# Reshaping a minibinder against a sulfur transfer protein

The surface this binder covers is mostly strand and loop: an exposed, largely hydrophobic patch, with a helix at one edge and a glycine-tipped tail at another. It belongs to a sulfur transfer protein involved in thiamine biosynthesis in Enterobacterales. The binder has 87 residues and meets it mainly with two helices and an N-terminal loop.

Target: MEHPATDKGSPLPGVWRWVVKTNYIPIMLNDQPLEVECNLTAEMLLNQLKHHQPGTALAINQVIIPRADWQNHRLQAGDHILLFQAIAGG

Starting binder: SSAFMFDVDIAERLSKKNPALLVQILIEVLKEKIESSSKKEEAEEAISILREMLEEAKAGDEESMKKFRKNFRKAIELFKEILEDEQ

Backbone model:
Amino acid sequence: MEHPATDKGSPLPGVWRWVVKTNYIPIMLNDQPLEVECNLTAEMLLNQLKHHQPGTALAINQVIIPRADWQNHRLQAGDHILLFQAIAGG
Amino acid sequence: SSAFMFDVDIAERLSKKNPALLVQILIEVLKEKIESSSKKEEAEEAISILREMLEEAKAGDEESMKKFRKNFRKAIELFKEILEDEQ
Repeated sequence: MEHPATDKGSPLPGVWRWVVKTNYIPIMLNDQPLEVECNLTAEMLLNQLKHHQPGTALAINQVIIPRADWQNHRLQAGDHILLFQAIAGG
Repeated sequence: SSAFMFDVDIAERLSKKNPALLVQILIEVLKEKIESSSKKEEAEEAISILREMLEEAKAGDEESMKKFRKNFRKAIELFKEILEDEQ
């Protein structure tokens, strides 16, 4: 890849890559590591994963988050998210 | 009609590590299905079984957990009926 185009706008080599990573936070989703955008709410996450159907339960750090609170619950770095779904399969 | 899907691996791990959380999860799932279900008697029975399971999980001794596992199987059978009744 051509290095000059990406590095010429930066004060130091590699700073560009560090800055890009600052907008993401690490979480655990069903015991799998995942990086998500900072300031993401629980509702936004579940919409991206298409897990907002009825019969979905959400626990964060072993605390149930009711559906009514999903839109106001901001994810934090290090959150352990358990997503449980009982749906009809196709 | 669609088949019932259940996160069996997550449920099995929770039944051993945090059975009270498992029960709370099942209650949360069921609450959303009760409003649309024509099987309200089955839903009430499932809630009763889940309440027993919560007490058994709090006790945590071997006898209580044997009852918990039996009740879990009963609850799953009821969940299948309730979830398959969606129209």

All structures and outcomes here are computed, with gains and losses reflecting how a structure prediction model rates each interface. Mutations always refer to the binder. Each variant is built on and compared with the baseline, the best design so far.

## M5L + V29Y

Problem: What happens with leucine in the N-terminal loop and tyrosine in helix 2?

Solution: M5L + V29Y scores far below the baseline. Binder Met5 had a backbone hydrogen bond to target Ile87, and Val29 lay against target Gly55. The variant cannot be placed reliably, though a tyrosine ring may be too large for such a close approach.

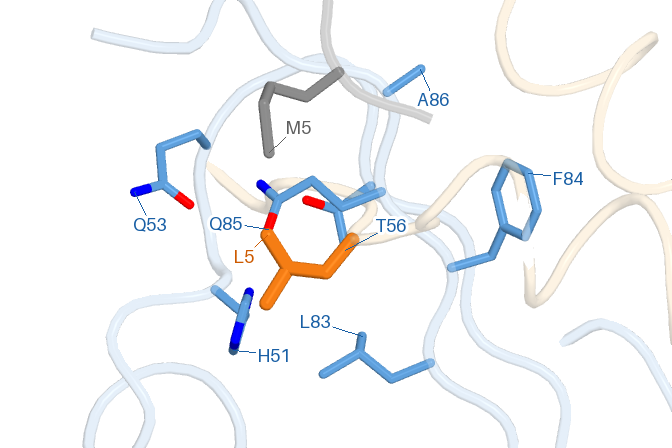
M5L near target Leu83 and Phe84, with the variant laid onto the earlier pose; the old side chain is gray, the new one orange and target residues blue. Each close-up shows one of several predicted models, with close polar atoms joined by dashes; the discussion ignores those that don't recur across predictions.

## A3L + L14A + E32D

Problem: How does the binder take a larger residue 3 and shorter residues 14 and 32?

Solution: A3L + L14A + E32D ranks about level, so the baseline stays. Asp32 keeps glutamate's salt bridge to target Arg67 and hydrogen bond to the Gly55 backbone, adding another to the Thr56 backbone. However, residue 3 loses its backbone bond to target Gly89, and Ala14 no longer reaches target Leu82. Gains and losses may cancel.

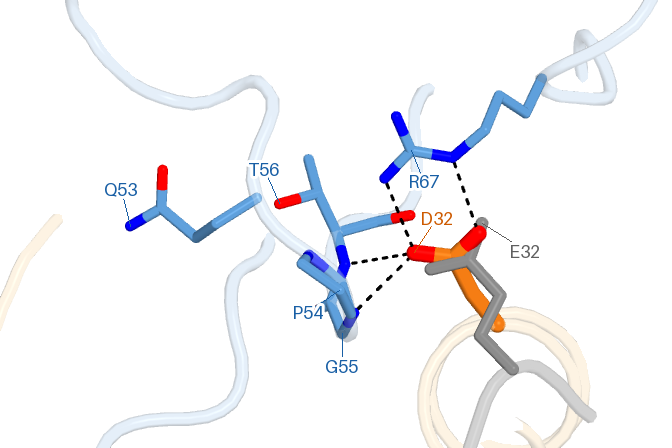
E32D beside target Gly55, Thr56 and Arg67.

## A11D + N18L + E32T

Problem: What if helix 1 gains an acid, helix 2 loses one, and the loop between them takes a leucine?

Solution: A11D + N18L + E32T is predicted to be harmful, and its pose is uncertain. Binder Ala11 and Asn18 only grazed target Phe84 and Gln62. Threonine cannot replace Glu32's salt bridge, and Asp11 would put charge beside an aromatic ring; either could contribute.

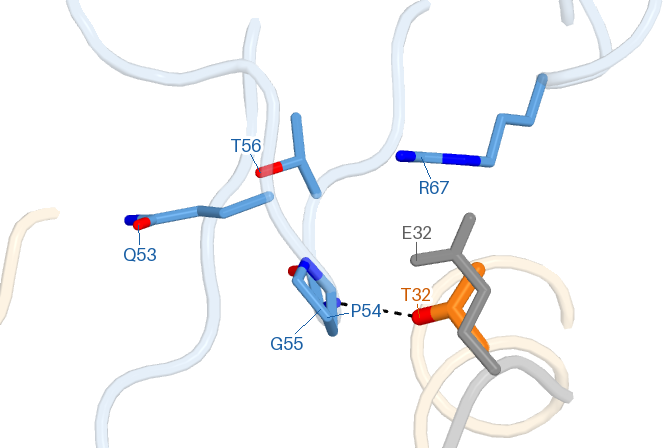
E32T near target Gly55 and Arg67.

## M5Q + L21I

Problem: Can the N-terminal loop take glutamine while helix 2 swaps leucine for its isomer?

Solution: M5Q + L21I ranks worse. Binder Leu21 rested against target Gln62 and Ile64, and isoleucine, which branches closer to the backbone, may fit differently. With no dependable pose, the fate of residue 5's bond to target Ile87 is unknown.

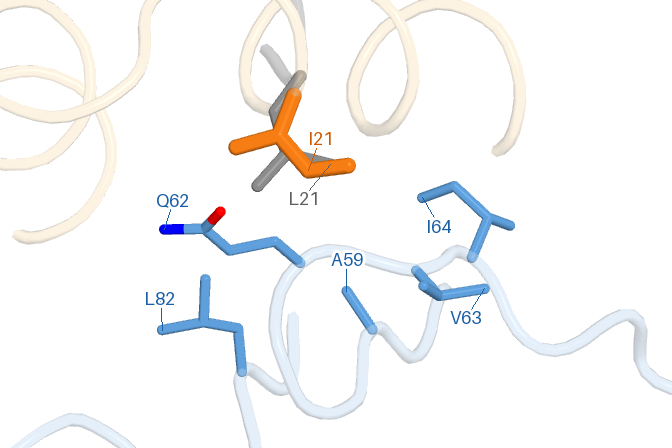
L21I near target Gln62 and Ile64.

## E32K + K33S

Problem: What follows from reversing one charge in helix 2 and removing its neighbor's?

Solution: E32K + K33S is expected to be a weaker binder. Lys32 still touches target Gly55 but loses both the hydrogen bond and the salt bridge, as one would expect of a cation facing target Arg67. Ser33, like the lysine it replaces, makes only glancing contact. The binder's backbone bonds to the target's tail also disappear.

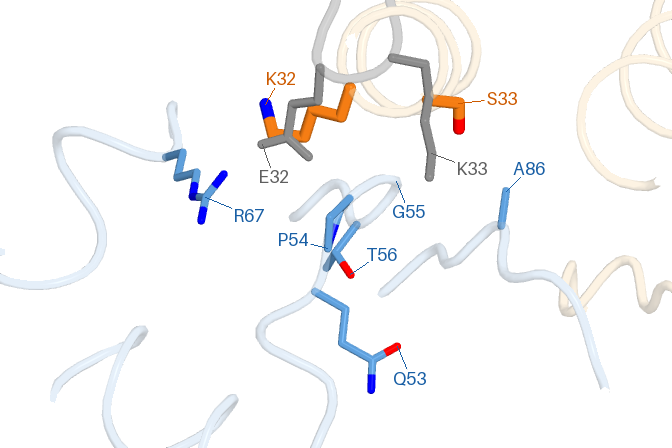
E32K + K33S near target Gly55 and Arg67.

## M5Y + E32D

Problem: How does an aromatic residue 5 combine with a shorter acid at 32?

Solution: M5Y + E32D scores above the starting design and becomes the baseline. Tyr5 trades the backbone bond to target Ile87 for contact with target His51 and Leu83. Asp32 again engages target Gly55, Thr56 and Arg67, and binder Val29 now reaches target Ala57. The shorter acid may draw helix 2 closer, though either mutation could account for the gain.

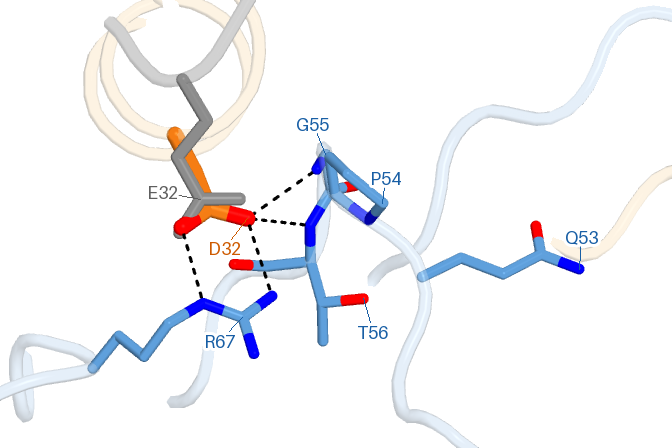
E32D with target Gly55, Thr56 and Arg67.

## F4Y + I10D + A11L

Problem: What do a hydroxyl on residue 4 and two changes in helix 1 bring?

Solution: F4Y + I10D + A11L is predicted to be damaging. Binder Ile10 touched target Asn30 and Phe84, whereas Asp10 holds no lasting contact, plausibly because a short acid suits that ring poorly. Tyr4 gives up phenylalanine's contact with target Ile87 and Ala88. Leu11 meets target Phe84 just as alanine did.

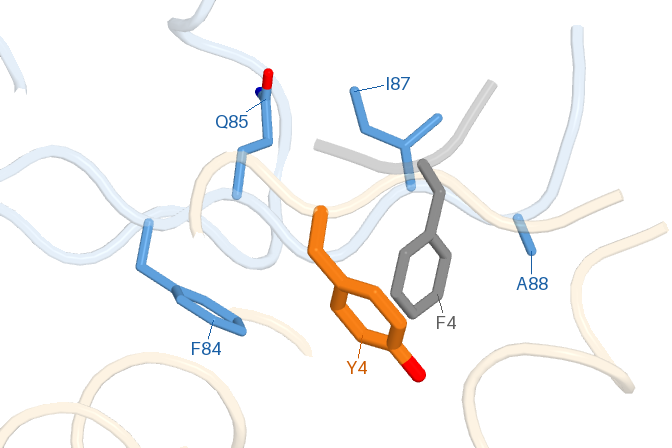
F4Y near target Phe84, Ile87 and Ala88.

## E28Q + D32N

Problem: Can amides stand in for two acids of helix 2?

Solution: E28Q + D32N ranks worse than the baseline. Gln28 preserves the contacts with target Ala57 and Ile64. Asn32 keeps the bond to the target's Thr56 backbone but loses Gly55 and the Arg67 salt bridge. Since the shapes hardly change, lost charge is the likely cause.

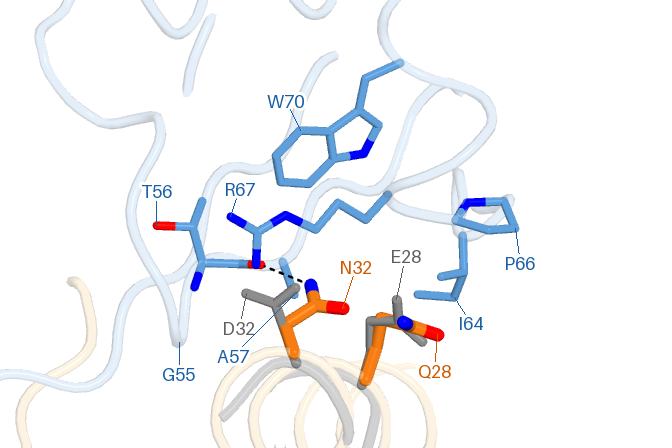
E28Q + D32N near target Thr56, Ile64 and Arg67.

## S2N + Y5R + I25H

Problem: What comes of two polar substitutions in the N-terminal loop and histidine in helix 2?

Solution: S2N + Y5R + I25H scores far lower, with no trustworthy pose. Binder Ser2 had touched target Gly89, Tyr5 target His51 and Leu83, and Ile25 target Phe84. Replacing two hydrophobic contacts with polar groups probably costs packing.

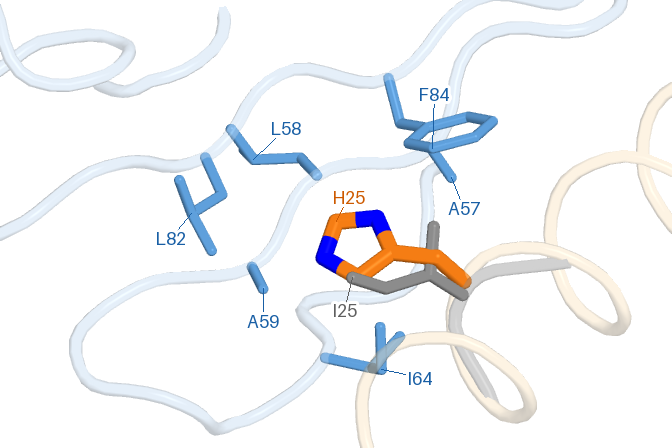
I25H near target Ala57, Leu82 and Phe84.

## Y5M + R13L + D32K

Problem: What if methionine returns, helix 1 loses an arginine, and residue 32 turns positive?

Solution: Y5M + R13L + D32K is expected to bind much more weakly. Its position is unresolved, but the substitutions remove the tyrosine ring and the binder's half of two salt bridges: Arg13 with target Asp31, and Asp32 with target Arg67. Lys32 may also repel that arginine.

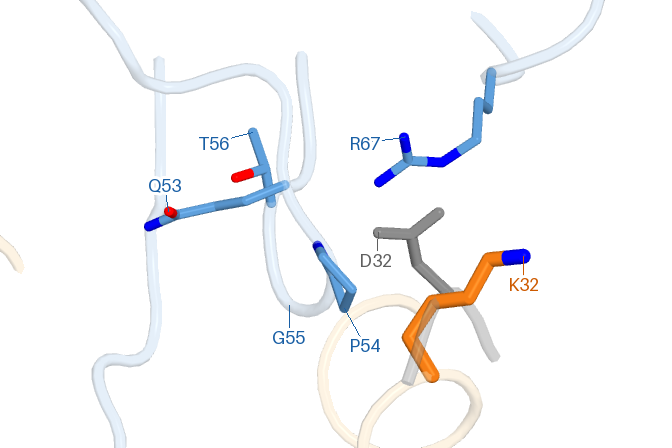
D32K near target Gly55, Thr56 and Arg67.

## E28D + D32T + Q87H

Problem: How do two changes in helix 2 fare alongside histidine at the binder's C-terminus?

Solution: E28D + D32T + Q87H ranks far worse and yields no reliable complex. Binder Gln87 had no regular partner, so suspicion falls on helix 2. Asp28 may be too short to cover target Ala57 and Ile64, and Thr32 offers target Arg67 no charge.

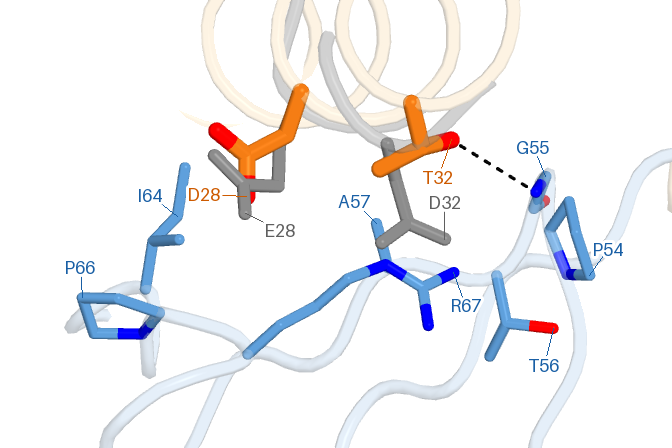
E28D + D32T near target Ala57, Ile64 and Arg67.

## F4Y + L21I + D32E

Problem: What is the combined effect of three conservative substitutions?

Solution: F4Y + L21I + D32E is predicted to be very damaging. Binder Phe4 had contacted target Ile87 and Ala88, and Leu21 target Gln62. The new pose is too uncertain to read. Glutamate at 32 paired with target Arg67 in the starting design, so its return seems unlikely to explain the whole drop.

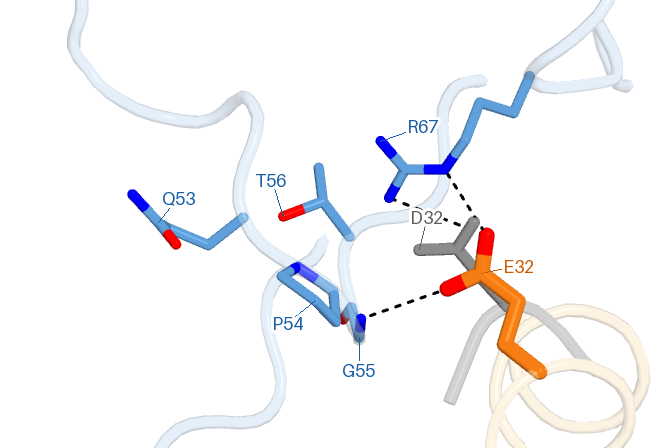
D32E beside target Gly55, Thr56 and Arg67.

## E28W + D32Y

Problem: Is there room for two aromatic rings along helix 2?

Solution: E28W + D32Y falls far below the baseline, without a credible pose. Tryptophan may crowd target Ala57 and Ile64, where binder Glu28 lay, and tyrosine cannot reproduce Asp32's compact, charged grip on target Gly55, Thr56 and Arg67.

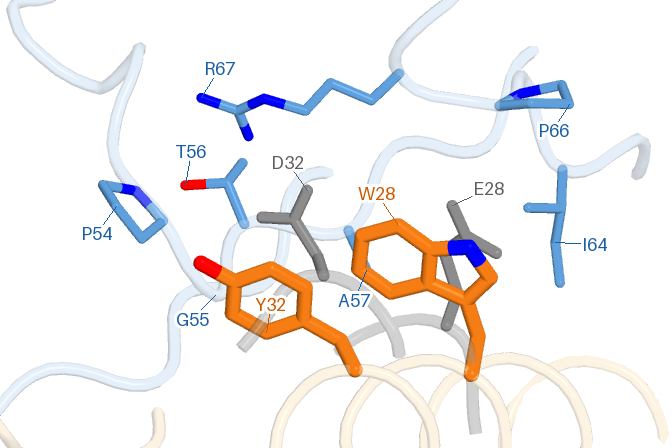
E28W + D32Y near target Ala57, Ile64 and Arg67.

## I10R + V29I + K33L

Problem: What happens with arginine in helix 1 and a more hydrophobic helix 2?

Solution: I10R + V29I + K33L scores far above the baseline and replaces it. Arg10 retains contact with target Asn30 and Phe84 and adds hydrogen bonds to Asn30 and the target's Leu83 backbone, suiting its long stem and polar tip. Ile29, one carbon larger than valine, reaches target Phe84 as well as Gly55 and Ala57.

Leu33 only brushes target Gly55, where lysine also touched Pro54. Binder Ala3 and Tyr5 regain backbone bonds to the target's tail, while Arg13 loses its salt bridge. Arg10 and Ile29 are the likeliest contributors, but neither is tested alone.

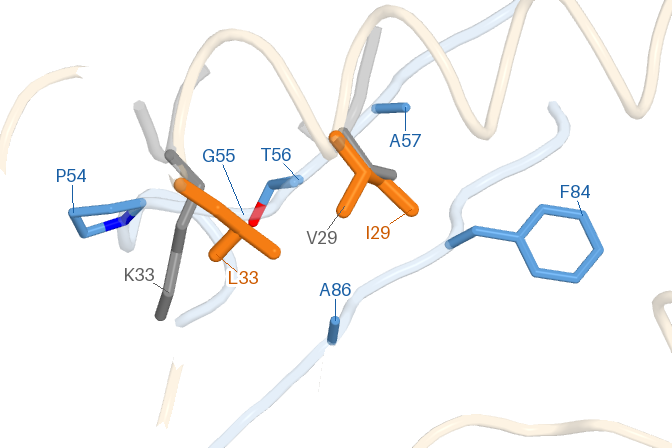
V29I + K33L near target Gly55, Ala57 and Phe84.

## S2P + S38N

Problem: Do two loop serines matter?

Solution: S2P + S38N ranks worse. Binder Ser2 skimmed target Gly89 and Gly90, Pro2 has no consistent contact, and residue 38 has none before or after. Binder Arg10 loses packing against target Asn30, as does Ala11 against target Phe84. The local contacts do not explain these distant shifts.

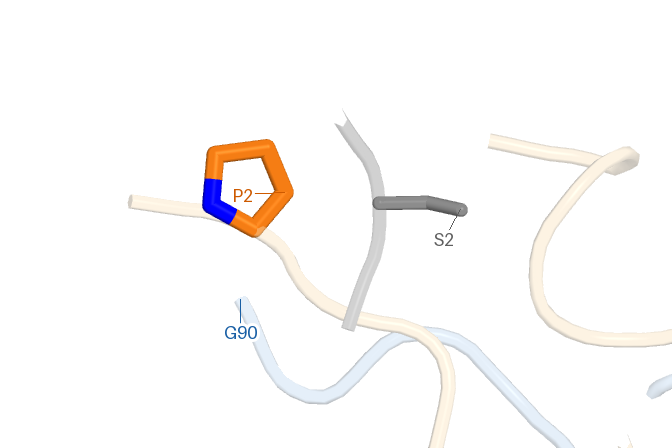
S2P near target Gly90, with the old binder laid onto the new pose.

## F4Y + K31E

Problem: What does tyrosine at 4 do when paired with a charge reversal in helix 2?

Solution: F4Y + K31E is predicted to be harmful. Binder Phe4 sat against target Ala86, but Tyr4 merely grazes target Ile87. Residue 31 stays off the interface, although neighboring Asp32 loses its bond to the target's Thr56 backbone. Binder Ala11 again leaves target Phe84.

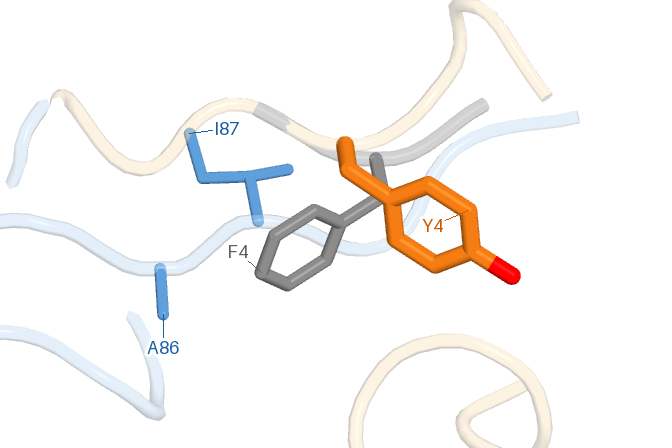
F4Y beside target Ala86 and Ile87.

## S2P + F4Y + E41R

Problem: How do Pro2 and Tyr4 fare together, with arginine in helix 3?

Solution: S2P + F4Y + E41R is expected to be a far weaker binder. Pro2 lacks a stable partner, Tyr4 exchanges target Ala86 for faint contact along the tail, and residue 41 remains uninvolved. Binder Arg10 and Ala11 lose the same packing as with S2P + S38N. The two N-terminal mutations may compound each other.

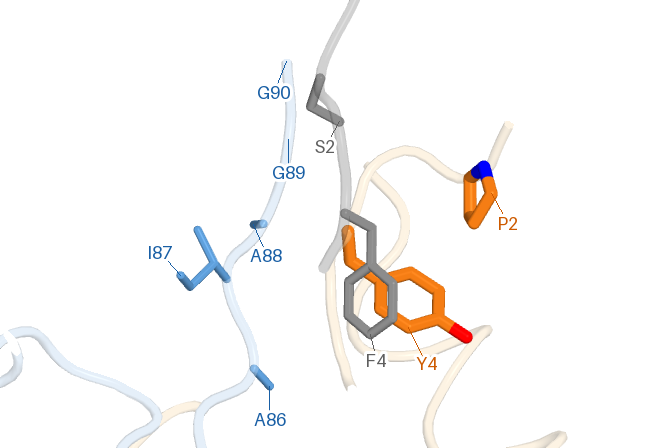
S2P + F4Y along the target's tail, from Ala86 to Gly90.

## F4Y + S36I + F68L

Problem: What if Tyr4 comes with isoleucine in helix 2 and leucine in helix 4?

Solution: F4Y + S36I + F68L scores below the baseline. Ile36 gains contact with target Pro54, but Tyr4 loses target Ala86 and binder Ala11 loses target Phe84. Residue 68 is outside the interface either way. Tyrosine's hydroxyl may suit the nonpolar tail poorly, though F4Y never appears alone.

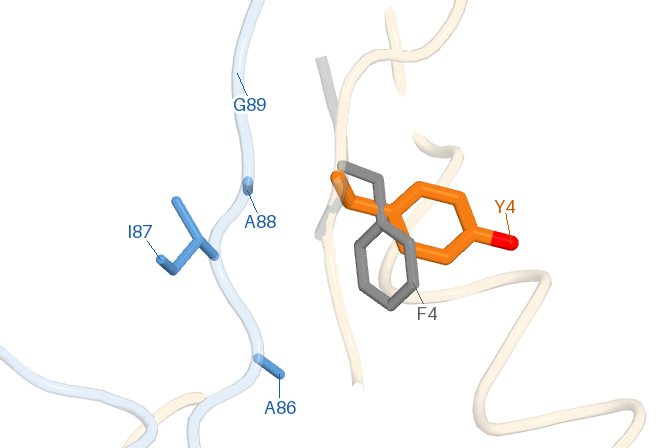
F4Y near target Ala86, Ile87, Ala88 and Gly89.

## The final design

The best design overall carries M5Y + I10R + V29I + E32D + K33L. It ranks far better than the start, and its interface is predicted with confidence.

Final binder: SSAFYFDVDRAERLSKKNPALLVQILIEILKDLIESSSKKEEAEEAISILREMLEEAKAGDEESMKKFRKNFRKAIELFKEILEDEQ

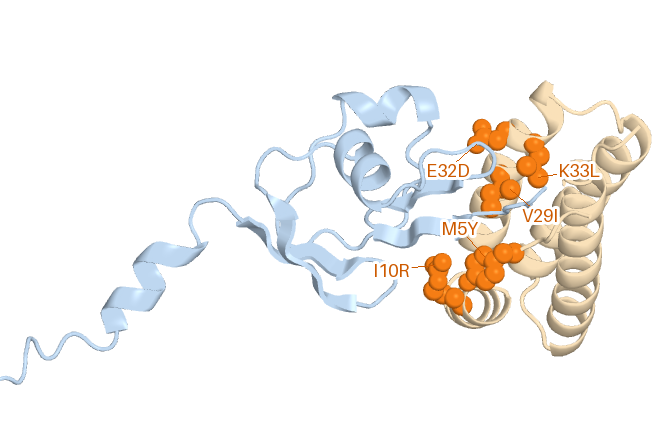
The final complex, with the target pale blue, the binder pale orange and side chains that differ from the start as orange spheres.

## What this target wants

The predictions favor a hydrophobic cover over target Phe84, supplied by binder Phe6, Ala11, Leu14, Ile25, Ile29 and the stem of Arg10. Binder Leu21, Gln24 and Glu28 extend the contact over target Ile64.

At the edges, they favor well-placed polar groups: a short acid at binder position 32 for target Arg67 and the Gly55 and Thr56 backbone, and a long hydrogen bond donor at position 10 for target Asn30 and the Leu83 backbone. Along the target's tail, the preferred binder loop keeps Phe4 against Ala86, with Ala3 and Tyr5 bonding backbone to backbone.

The models disfavor variants with a neutral or positive residue 32, aspartate at 10 or 11, histidine at 25, or large rings at 28 or 29. Variants carrying Pro2, Tyr4 or Ile21 also consistently rank lower. Because every mutation is tested in combination, these preferences are inferences, best supported at position 32.